# Fitting a nanobody to a helical face of an RNA-binding protein

One tyrosine stands out on this patch of the target, an RNA-binding protein from Eubacteriales. It is the only aromatic residue in a site built mostly from helices, with greasy leucines, isoleucines and alanines close by and charged arginines, a glutamate and an aspartate among them. A good binder has to satisfy both characters. The binder here is a nanobody, whose three CDR loops do most of the touching. Everything below, structures and outcomes alike, was computed by a model; none of it was measured.

Target sequence: MKQARCPQQQRKIQAGAAVKATQGHDRGRLYLVIERDADQVQLCDGAYRPVTKPKAKNIKHLVHVSDLIEASQLIADLNALSCEREKDIYIRRLLKQVAENEK

Starting nanobody: QVQLVESGGGLVQAGGSLRLSCAASGSYFGKFYDGWYRQAPGKQRELVAVILLRGRMLYADSVEGRSTISSDNAKNTVYLQLSSLKPEDTAVYYCNAIVINGSNPWMPIRYWGQGTQVTVSS

Modelled complex:
């Protein structure tokens, strides 16, 4: 059965969105989209994929879960934090909202 | 330019509390972040707390549950309330302001105060 991988859902996959992997060994893992260039995105979760080791994936292998923060705010918040450890804490806190909202 | 002046540091017994204050003055253009960092002797400066956009607070793990950052916009003052203080909290505490110009969000401008010493005795 087809999941939420329709073209409309793929357009929602922008920086600041929470997404889940639909393919690969990390299938089901939740990520924050840090950056998007065409159909490629850079993903972090602040733990398995810290800001120093983002995961590159094609948007066709992702499903949109929710919008957590606008891209401009994400960029500003990340740039205001001085080191990668702080940025990873921040990302983990943002992604925790997804779990709480889904219950 | 932004100028920051910290106050409220001092010597305190373990288990005690302090409130640090940071008065800001000057002018800036852009989005403004207020934060507190600390540096113990021989260690790198580390985040304690920061007020992010839309009032979201971020705390370092080492002070989570023992600290509260807040602001009084009328006084251009940011506070850090520390409680249940431990000897490892001994450090110089720095107020930090970060200005992010919308045109160059990749180039934050960082301002630091002179620091205020907090010493926690056992």
């Amino acid at each position: 059965m087809k999941q939420a991988r329709c073209p409309q859902q793929q357009r929602k996959i922008q920086a600041g969105a929470a997404v889940k992997a639909t393919q690969g060994h990390d299938r089901g893992r939740l990520y924050l989209v840090i950056e998007r260039d065409a159909d490629q995105v850079q993903l972090c979760d602040g733990a398995y994929r810290p800001v120093t080791k983002p995961k590159a994936k094609n948007i066709k292998h992702l499903v949109h879960v929710s919008d957590l923060i606008e891209a401009s705010q994400l960029i500003a918040d990340l740039n205001a934090l001085s080191c990668e450890r702080e940025k990873d804490i921040y990302i983990r806190r943002l992604l925790k909202q997804v779990a709480e909202n889904e219950k | 330019q932004v100028q920051l002046v910290e106050s409220g540091g001092g010597l305190v017994q373990a288990g005690g509390s302090l409130r640090l204050s940071c008065a800001a003055s000057g002018s800036y253009f852009g989005k403004f972040y207020d934060g507190w960092y600390r540096q113990a002797p021989g260690k790198q400066r580390e985040l304690v707390a920061v007020i992010l956009l839309r009032g979201r607070m971020l705390y370092a793990d080492s002070v989570e549950g023992r600290s509260t950052i807040s602001s009084d916009n009328a006084k251009n003052t940011v506070y850090l309330q520390l409680s249940s203080l431990k000897p490892e909290d001994t450090a110089v505490y720095y107020c930090n302001a970060i200005v992010i110009n919308g045109s160059n969000p990749w180039m934050p401008i960082r301002y630091w105060g002179q620091g205020t010493q907090v010493t926690v005795s056992s």

Residues are numbered sequentially along each chain. The tyrosine is the target's Y90. In the starting model, the binder's L52 and L58 (CDR2) rest on it, Y33 (CDR1) and I100 (CDR3) cover the target's A76 and A80, and E64 (framework) pairs with the target's R93. Swaps are tried on the best design so far, and are kept only if they improve it.

1. What do R56I and L58M in CDR2 do alongside P105S in CDR3? Together they are predicted to be very harmful, so the starting design stands. L58 packs on the target's L81, I89, Y90 and R93, and P105 packs on I75 while its backbone hydrogen-bonds to N79. R56 only grazes L94 and Q97. The model finds no trustworthy pose for the variant, so its new contacts are unknown and the three swaps can't be separated.

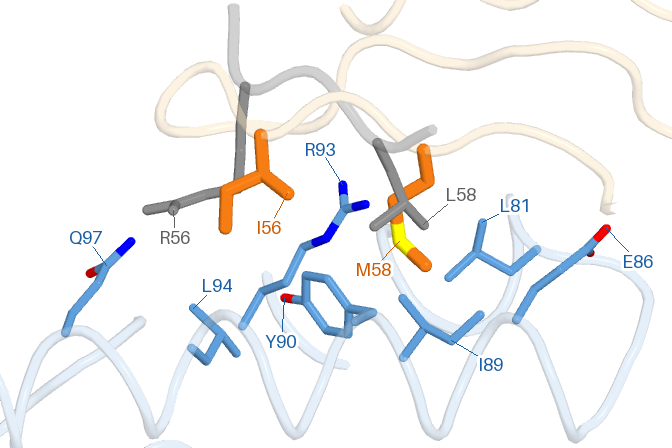
R56I and L58M near the target's L81, Y90, R93 and L94, with the old side chains in gray, the new ones in orange and the target's residues in blue. Each close-up shows one of several predicted models, with close polar atoms joined by dashes; some don't hold up in repeat predictions, and the text doesn't count them.

2. Can serine stand in for a ring at two places, F32S in CDR1 and P108S in CDR3? The pair is predicted to be very harmful, and neither swap is kept. That is hard to read from the contacts, because F32 has no steady one with the target and P108 only brushes N79. With no reliable pose for the variant, the cause stays open.

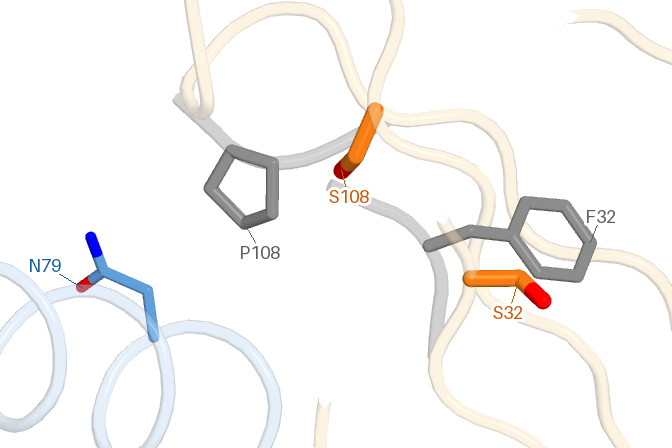
F32S and P108S, with the target's N79.

3. How does the site take Y33W in CDR1 with R54K in CDR2? This trial is predicted to be very harmful, and the best design so far is unchanged. Y33 packs on the target's A76, D77 and A80 and hydrogen-bonds to D77 and to the backbone of A76 and D77, while R54 packs on Q73. Tryptophan is larger and lacks tyrosine's hydroxyl, so it may not fit the same spot. No dependable pose emerges to test that, and R54K could share the blame.

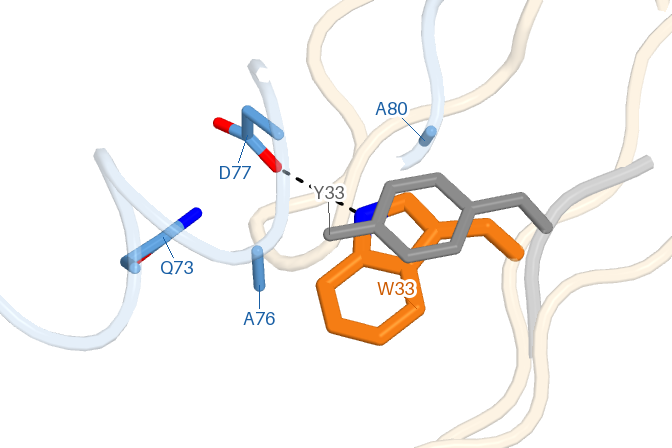
Y33W beside the target's Q73, A76, D77 and A80.

4. What follows from R56P in CDR2 and I100T in CDR3? The two are predicted to be very harmful, and both are dropped. R56 makes only light contact with the target's L94 and Q97, whereas I100 packs on A76, N79 and A80. Threonine is more polar than isoleucine, which may suit those alanines less well. The variant has no pose worth trusting, so this is a guess.

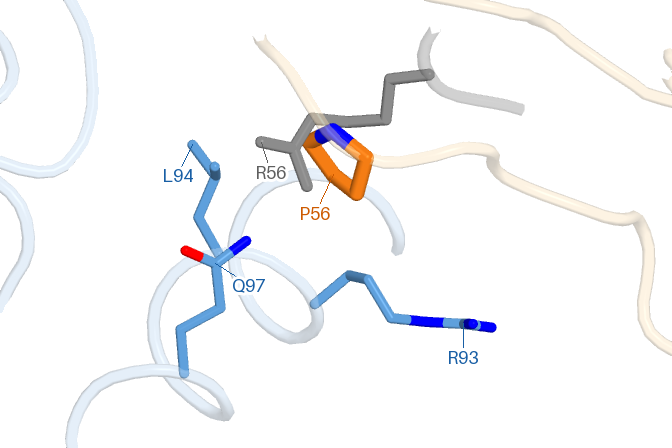
R56P near the target's R93, L94 and Q97.

5. Does CDR2 tolerate L52K together with R56I? The combination is predicted to be very harmful, and the design carried forward stays the same. L52 is a greasy side chain resting on the target's Y90. Lysine puts a positive charge there, a plausible reason for trouble, though the model settles on no firm pose and R56I changes at the same time.

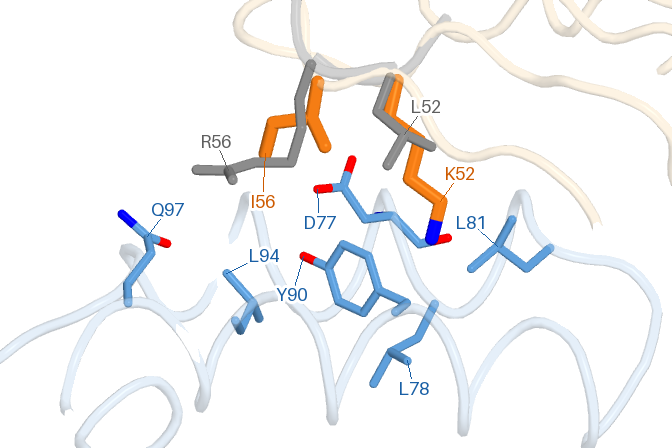
L52K and R56I laid onto the earlier design's pose, near the target's D77, L81, Y90 and L94.

6. What if G30S in CDR1, R54L in CDR2 and P105S in CDR3 arrive together? The trio is predicted to be very harmful, and none is kept. G30 has no steady contact to lose. R54 packs on the target's Q73, and P105 on I75, with its backbone bonded to N79. Again the pose is too uncertain to interpret, and nothing shows which swap matters.

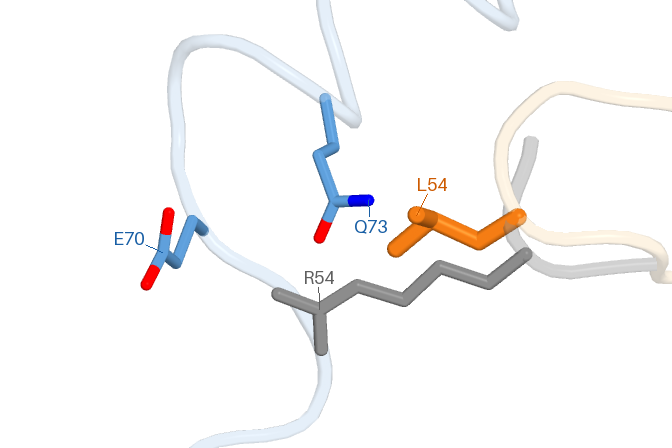
R54L laid onto the earlier design's pose, near the target's E70 and Q73.

7. Would a negative charge do at position 52, in L52E with R56Q? These CDR2 swaps are predicted to be very harmful, so the starting design still leads. L52 again gives up a nonpolar side chain that sits on the target's Y90. Lysine and glutamate carry opposite charges and both appear in failing pairs, which hints that charge of either sign is unwelcome here. Neither pair has a reliable pose, and R56 changes in both.

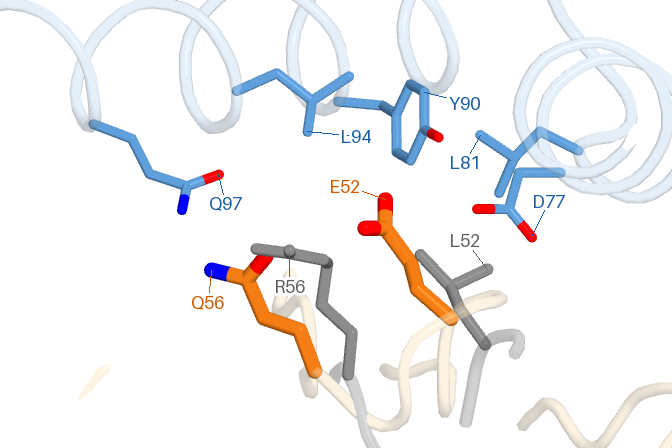
L52E and R56Q laid onto the earlier design's pose, near the target's D77, L81, Y90 and L94.

8. How do R54L in CDR2 and I98V in CDR3 fare? They are predicted to be helpful, and both are carried forward. L54 only skims the target's Q73, where the arginine had packed, and V98 still packs on A80 despite being slightly smaller. Elsewhere, the binder's D61 (framework) gains a salt bridge with the target's R93. That opposite-charge pairing may be part of the gain. R54L also sat in the failing trio with G30S and P105S, so its company matters.

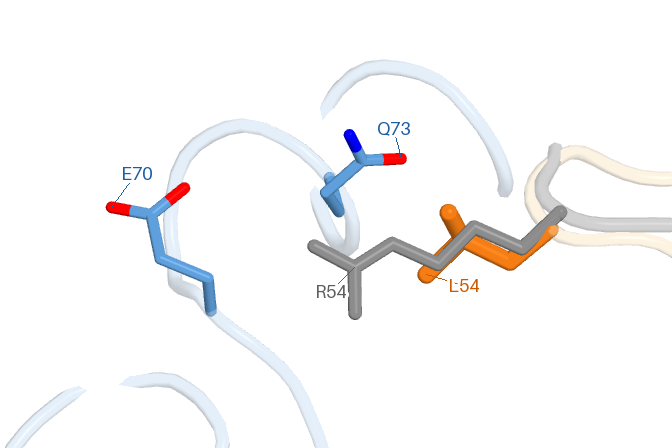
R54L near the target's E70 and Q73.

9. On this new base, what do F32S in CDR1 and P105S in CDR3 do? They are predicted to be harmful, and both are left out. S105 packs on the target's A76 instead of I75 and keeps its backbone bond to N79, while Y33 gains a hydrogen bond to Q73. But I100 loses its packing on A76, N79 and A80, a loss of nonpolar contact that may explain the drop. F32 has no steady contact before or after, so its own part is unclear.

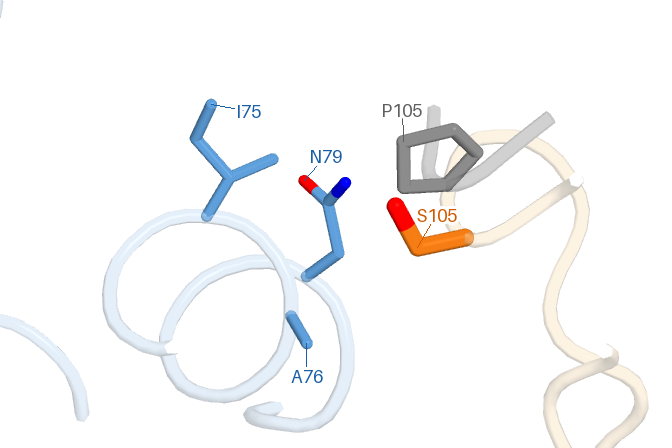
P105S near the target's I75, A76 and N79.

10. What about L53G and R56I in CDR2, with P105S in CDR3? This trio is predicted to be helpful, and all three are carried forward. L53 had packed on the target's Q73; G53 instead makes a backbone hydrogen bond to D77. R56 gives up a salt bridge with D77, and I56 packs on L94, a match of nonpolar side chains that may help. S105 has no steady contact. K31 (CDR1) now reaches Q73 and A76, while D61 and E64 lose their salt bridges with the target's arginines. The credit can't be divided among the three.

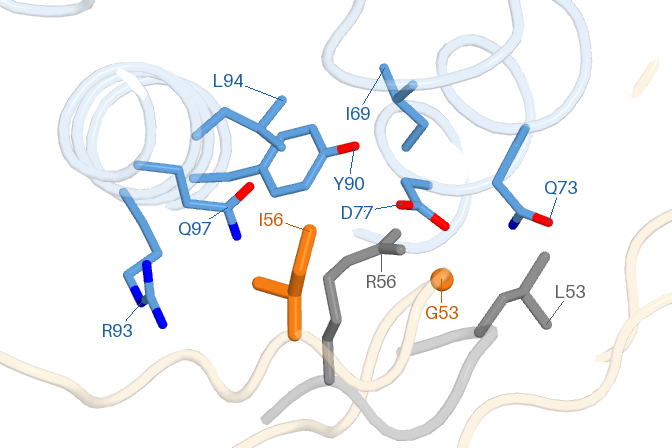
L53G and R56I near the target's Q73, D77, Y90 and L94.

11. Is there room for M57Q in CDR2 and I100N in CDR3? The pair is predicted to be very harmful, and the best design so far holds. Position 57 just grazes the target's R93 either way. I100 had packed on A76, N79 and A80, and N100 holds none of them; a polar amide is probably a poor match for the alanines. K31 also loses its contacts with Q73 and A76, despite new packing by Y33, Y37 and L52.

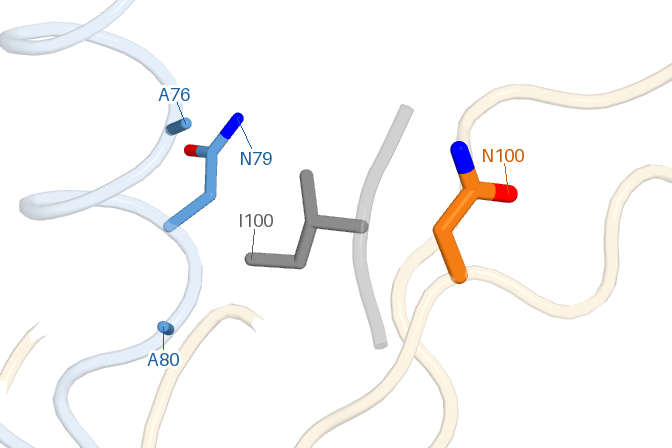
I100N near the target's A76, N79 and A80.

12. How do Y33N in CDR1, G53R in CDR2 and W106L in CDR3 combine? They are predicted to be very harmful, and none is kept. Y33 had packed on the target's A76, D77 and A80 and hydrogen-bonded to Q73 and D77; N33 keeps only a bond to the backbone of A80. R53 loses the glycine's backbone bond to D77, and L106 loses the tryptophan's packing on S72, I75 and A76. The whole pose shifts. Two aromatic rings are gone at once, a likely but unisolated cause.

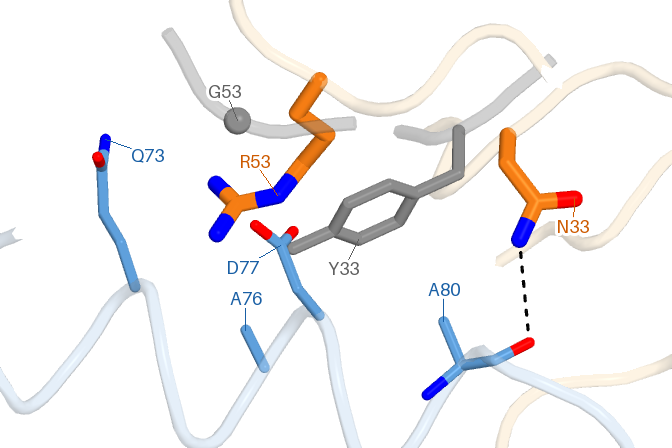
Y33N and G53R near the target's Q73, A76, D77 and A80.

13. What do V50Q and Y59F in CDR2 do beside I100F in CDR3? They are predicted to be harmful, and the design is left as it was. F100 packs on the same A76, N79 and A80 as the isoleucine did, Q50 gains packing on the target's L81, and F59 still just brushes I89. K31 loses its packing on Q73 and A76, and Y33 loses A76. Those losses may count, but the contacts don't settle the matter.

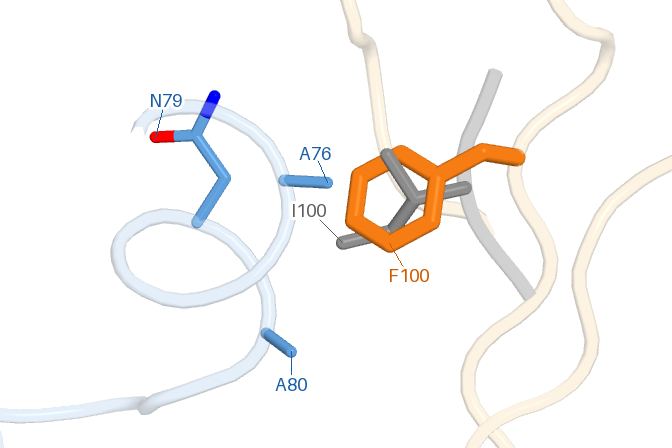
I100F near the target's A76, N79 and A80.

14. Can L58V in CDR2 and P108I in CDR3 be absorbed? They are predicted to be harmless, about level with the best design so far, and so are not carried forward. V58 keeps the target's L81 and Y90, adds E86, and loses I89 and R93. The pose shifts: F32 now packs on S72 and Q73, while K31 lets go of Q73 and A76. Gains and losses may roughly cancel.

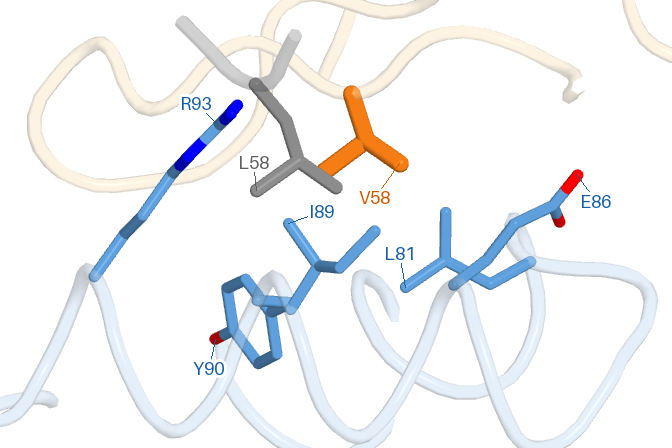
L58V near the target's L81, E86, I89, Y90 and R93.

15. What becomes of the interface with Y33A in CDR1 and I100P in CDR3? The pair is predicted to be very harmful, and both are rejected. A33 barely meets the target's A80, where the tyrosine had packed on three residues and bonded to Q73 and D77. P100 has no steady contact, and K31 loses its own. Alanine has neither ring nor hydroxyl, which plausibly accounts for much of the damage.

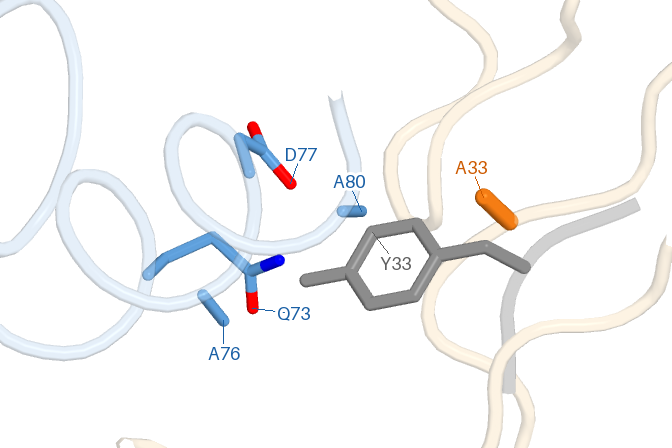
Y33A near the target's Q73, A76, D77 and A80.

16. And L58I in CDR2 with I100P in CDR3? These two are predicted to be helpful, and both are carried forward. I58 stays nonpolar and packs on the target's L81, E86, I89 and Y90, giving up R93. P100 loses the isoleucine's packing on A76, N79 and A80, yet the design improves. The pose shifts so that F32 packs on S72 and Q73 and bonds to Q73 through its backbone, while K31 drops away. The ring's new packing may repay the loss.

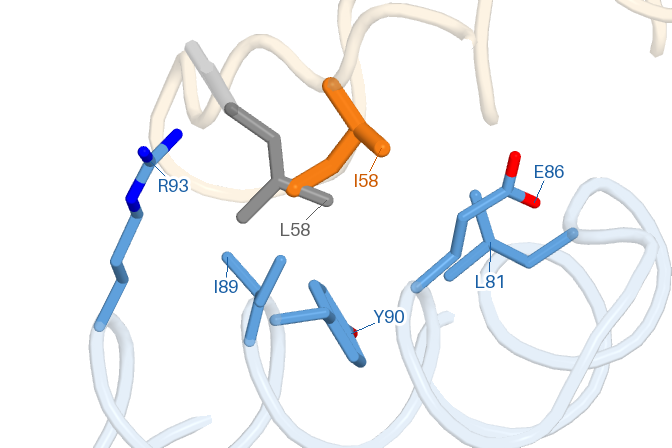
L58I near the target's L81, E86, I89, Y90 and R93.

17. With F32 now in contact, what do G30S and F32S in CDR1 do? They are predicted to be very harmful, and neither is kept. F32 had packed on the target's S72, Q73 and A76, with a backbone bond to Q73; S32 has no steady contact, and S30 has none either. L54 also loses its packing on L94 and Q97 as the pose shifts. Serine is small and polar, so it probably can't replace the phenyl ring.

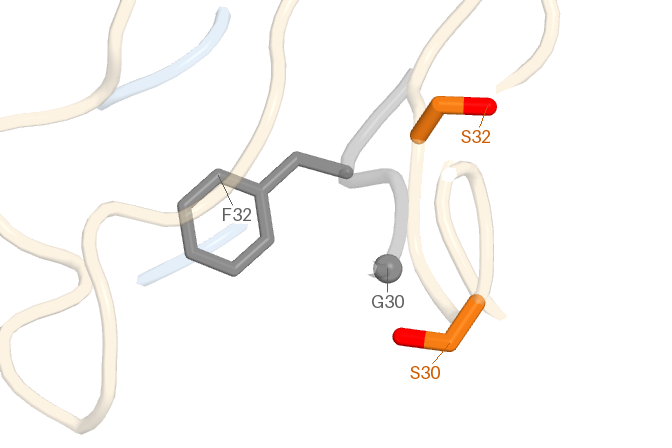
G30S and F32S, with the old binder laid onto the new pose.

The best design is therefore the one from trial 16. It carries L53G, R54L, R56I, L58I, I98V, I100P and P105S, and is predicted to be far better than the start, with a confidently modelled interface.

Final nanobody: QVQLVESGGGLVQAGGSLRLSCAASGSYFGKFYDGWYRQAPGKQRELVAVILGLGIMIYADSVEGRSTISSDNAKNTVYLQLSSLKPEDTAVYYCNAVVPNGSNSWMPIRYWGQGTQVTVSS

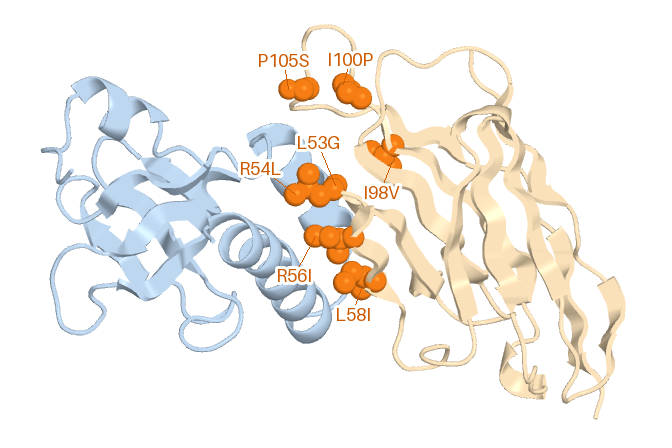
The whole final complex, with the target in pale blue, the binder in pale orange and the side chains that differ from the start as orange spheres.

What does this target want from a binder? The predictions favor a nonpolar CDR2 lying along the helix around Y90. L52 and I58 pack on Y90 and L81, I56 packs on Y90, R93 and L94, and L54 on L94 and Q97. Position 58 accepts valine or isoleucine, while lysine and glutamate at 52 appear only in failing pairs. Glycine at 53 lets the backbone bond to D77.

They also favor aromatic rings over the neighboring stretch: F32 on S72, Q73 and A76, Y33 on A76 and A80, and W106 on A71, S72 and I75. Every trial that changes F32 or Y33 is predicted to be harmful, though always with another swap present. W106 was changed only once, within a trio, so its case is weaker.

Charge seems best kept to the edge, where D61 pairs with the target's R85 in the final model. At position 100, polar threonine and asparagine fall in failing pairs, while proline succeeds beside I58 and fails beside A33. The advice, then, is to keep the rings, keep CDR2 greasy, and judge each swap by the company it keeps.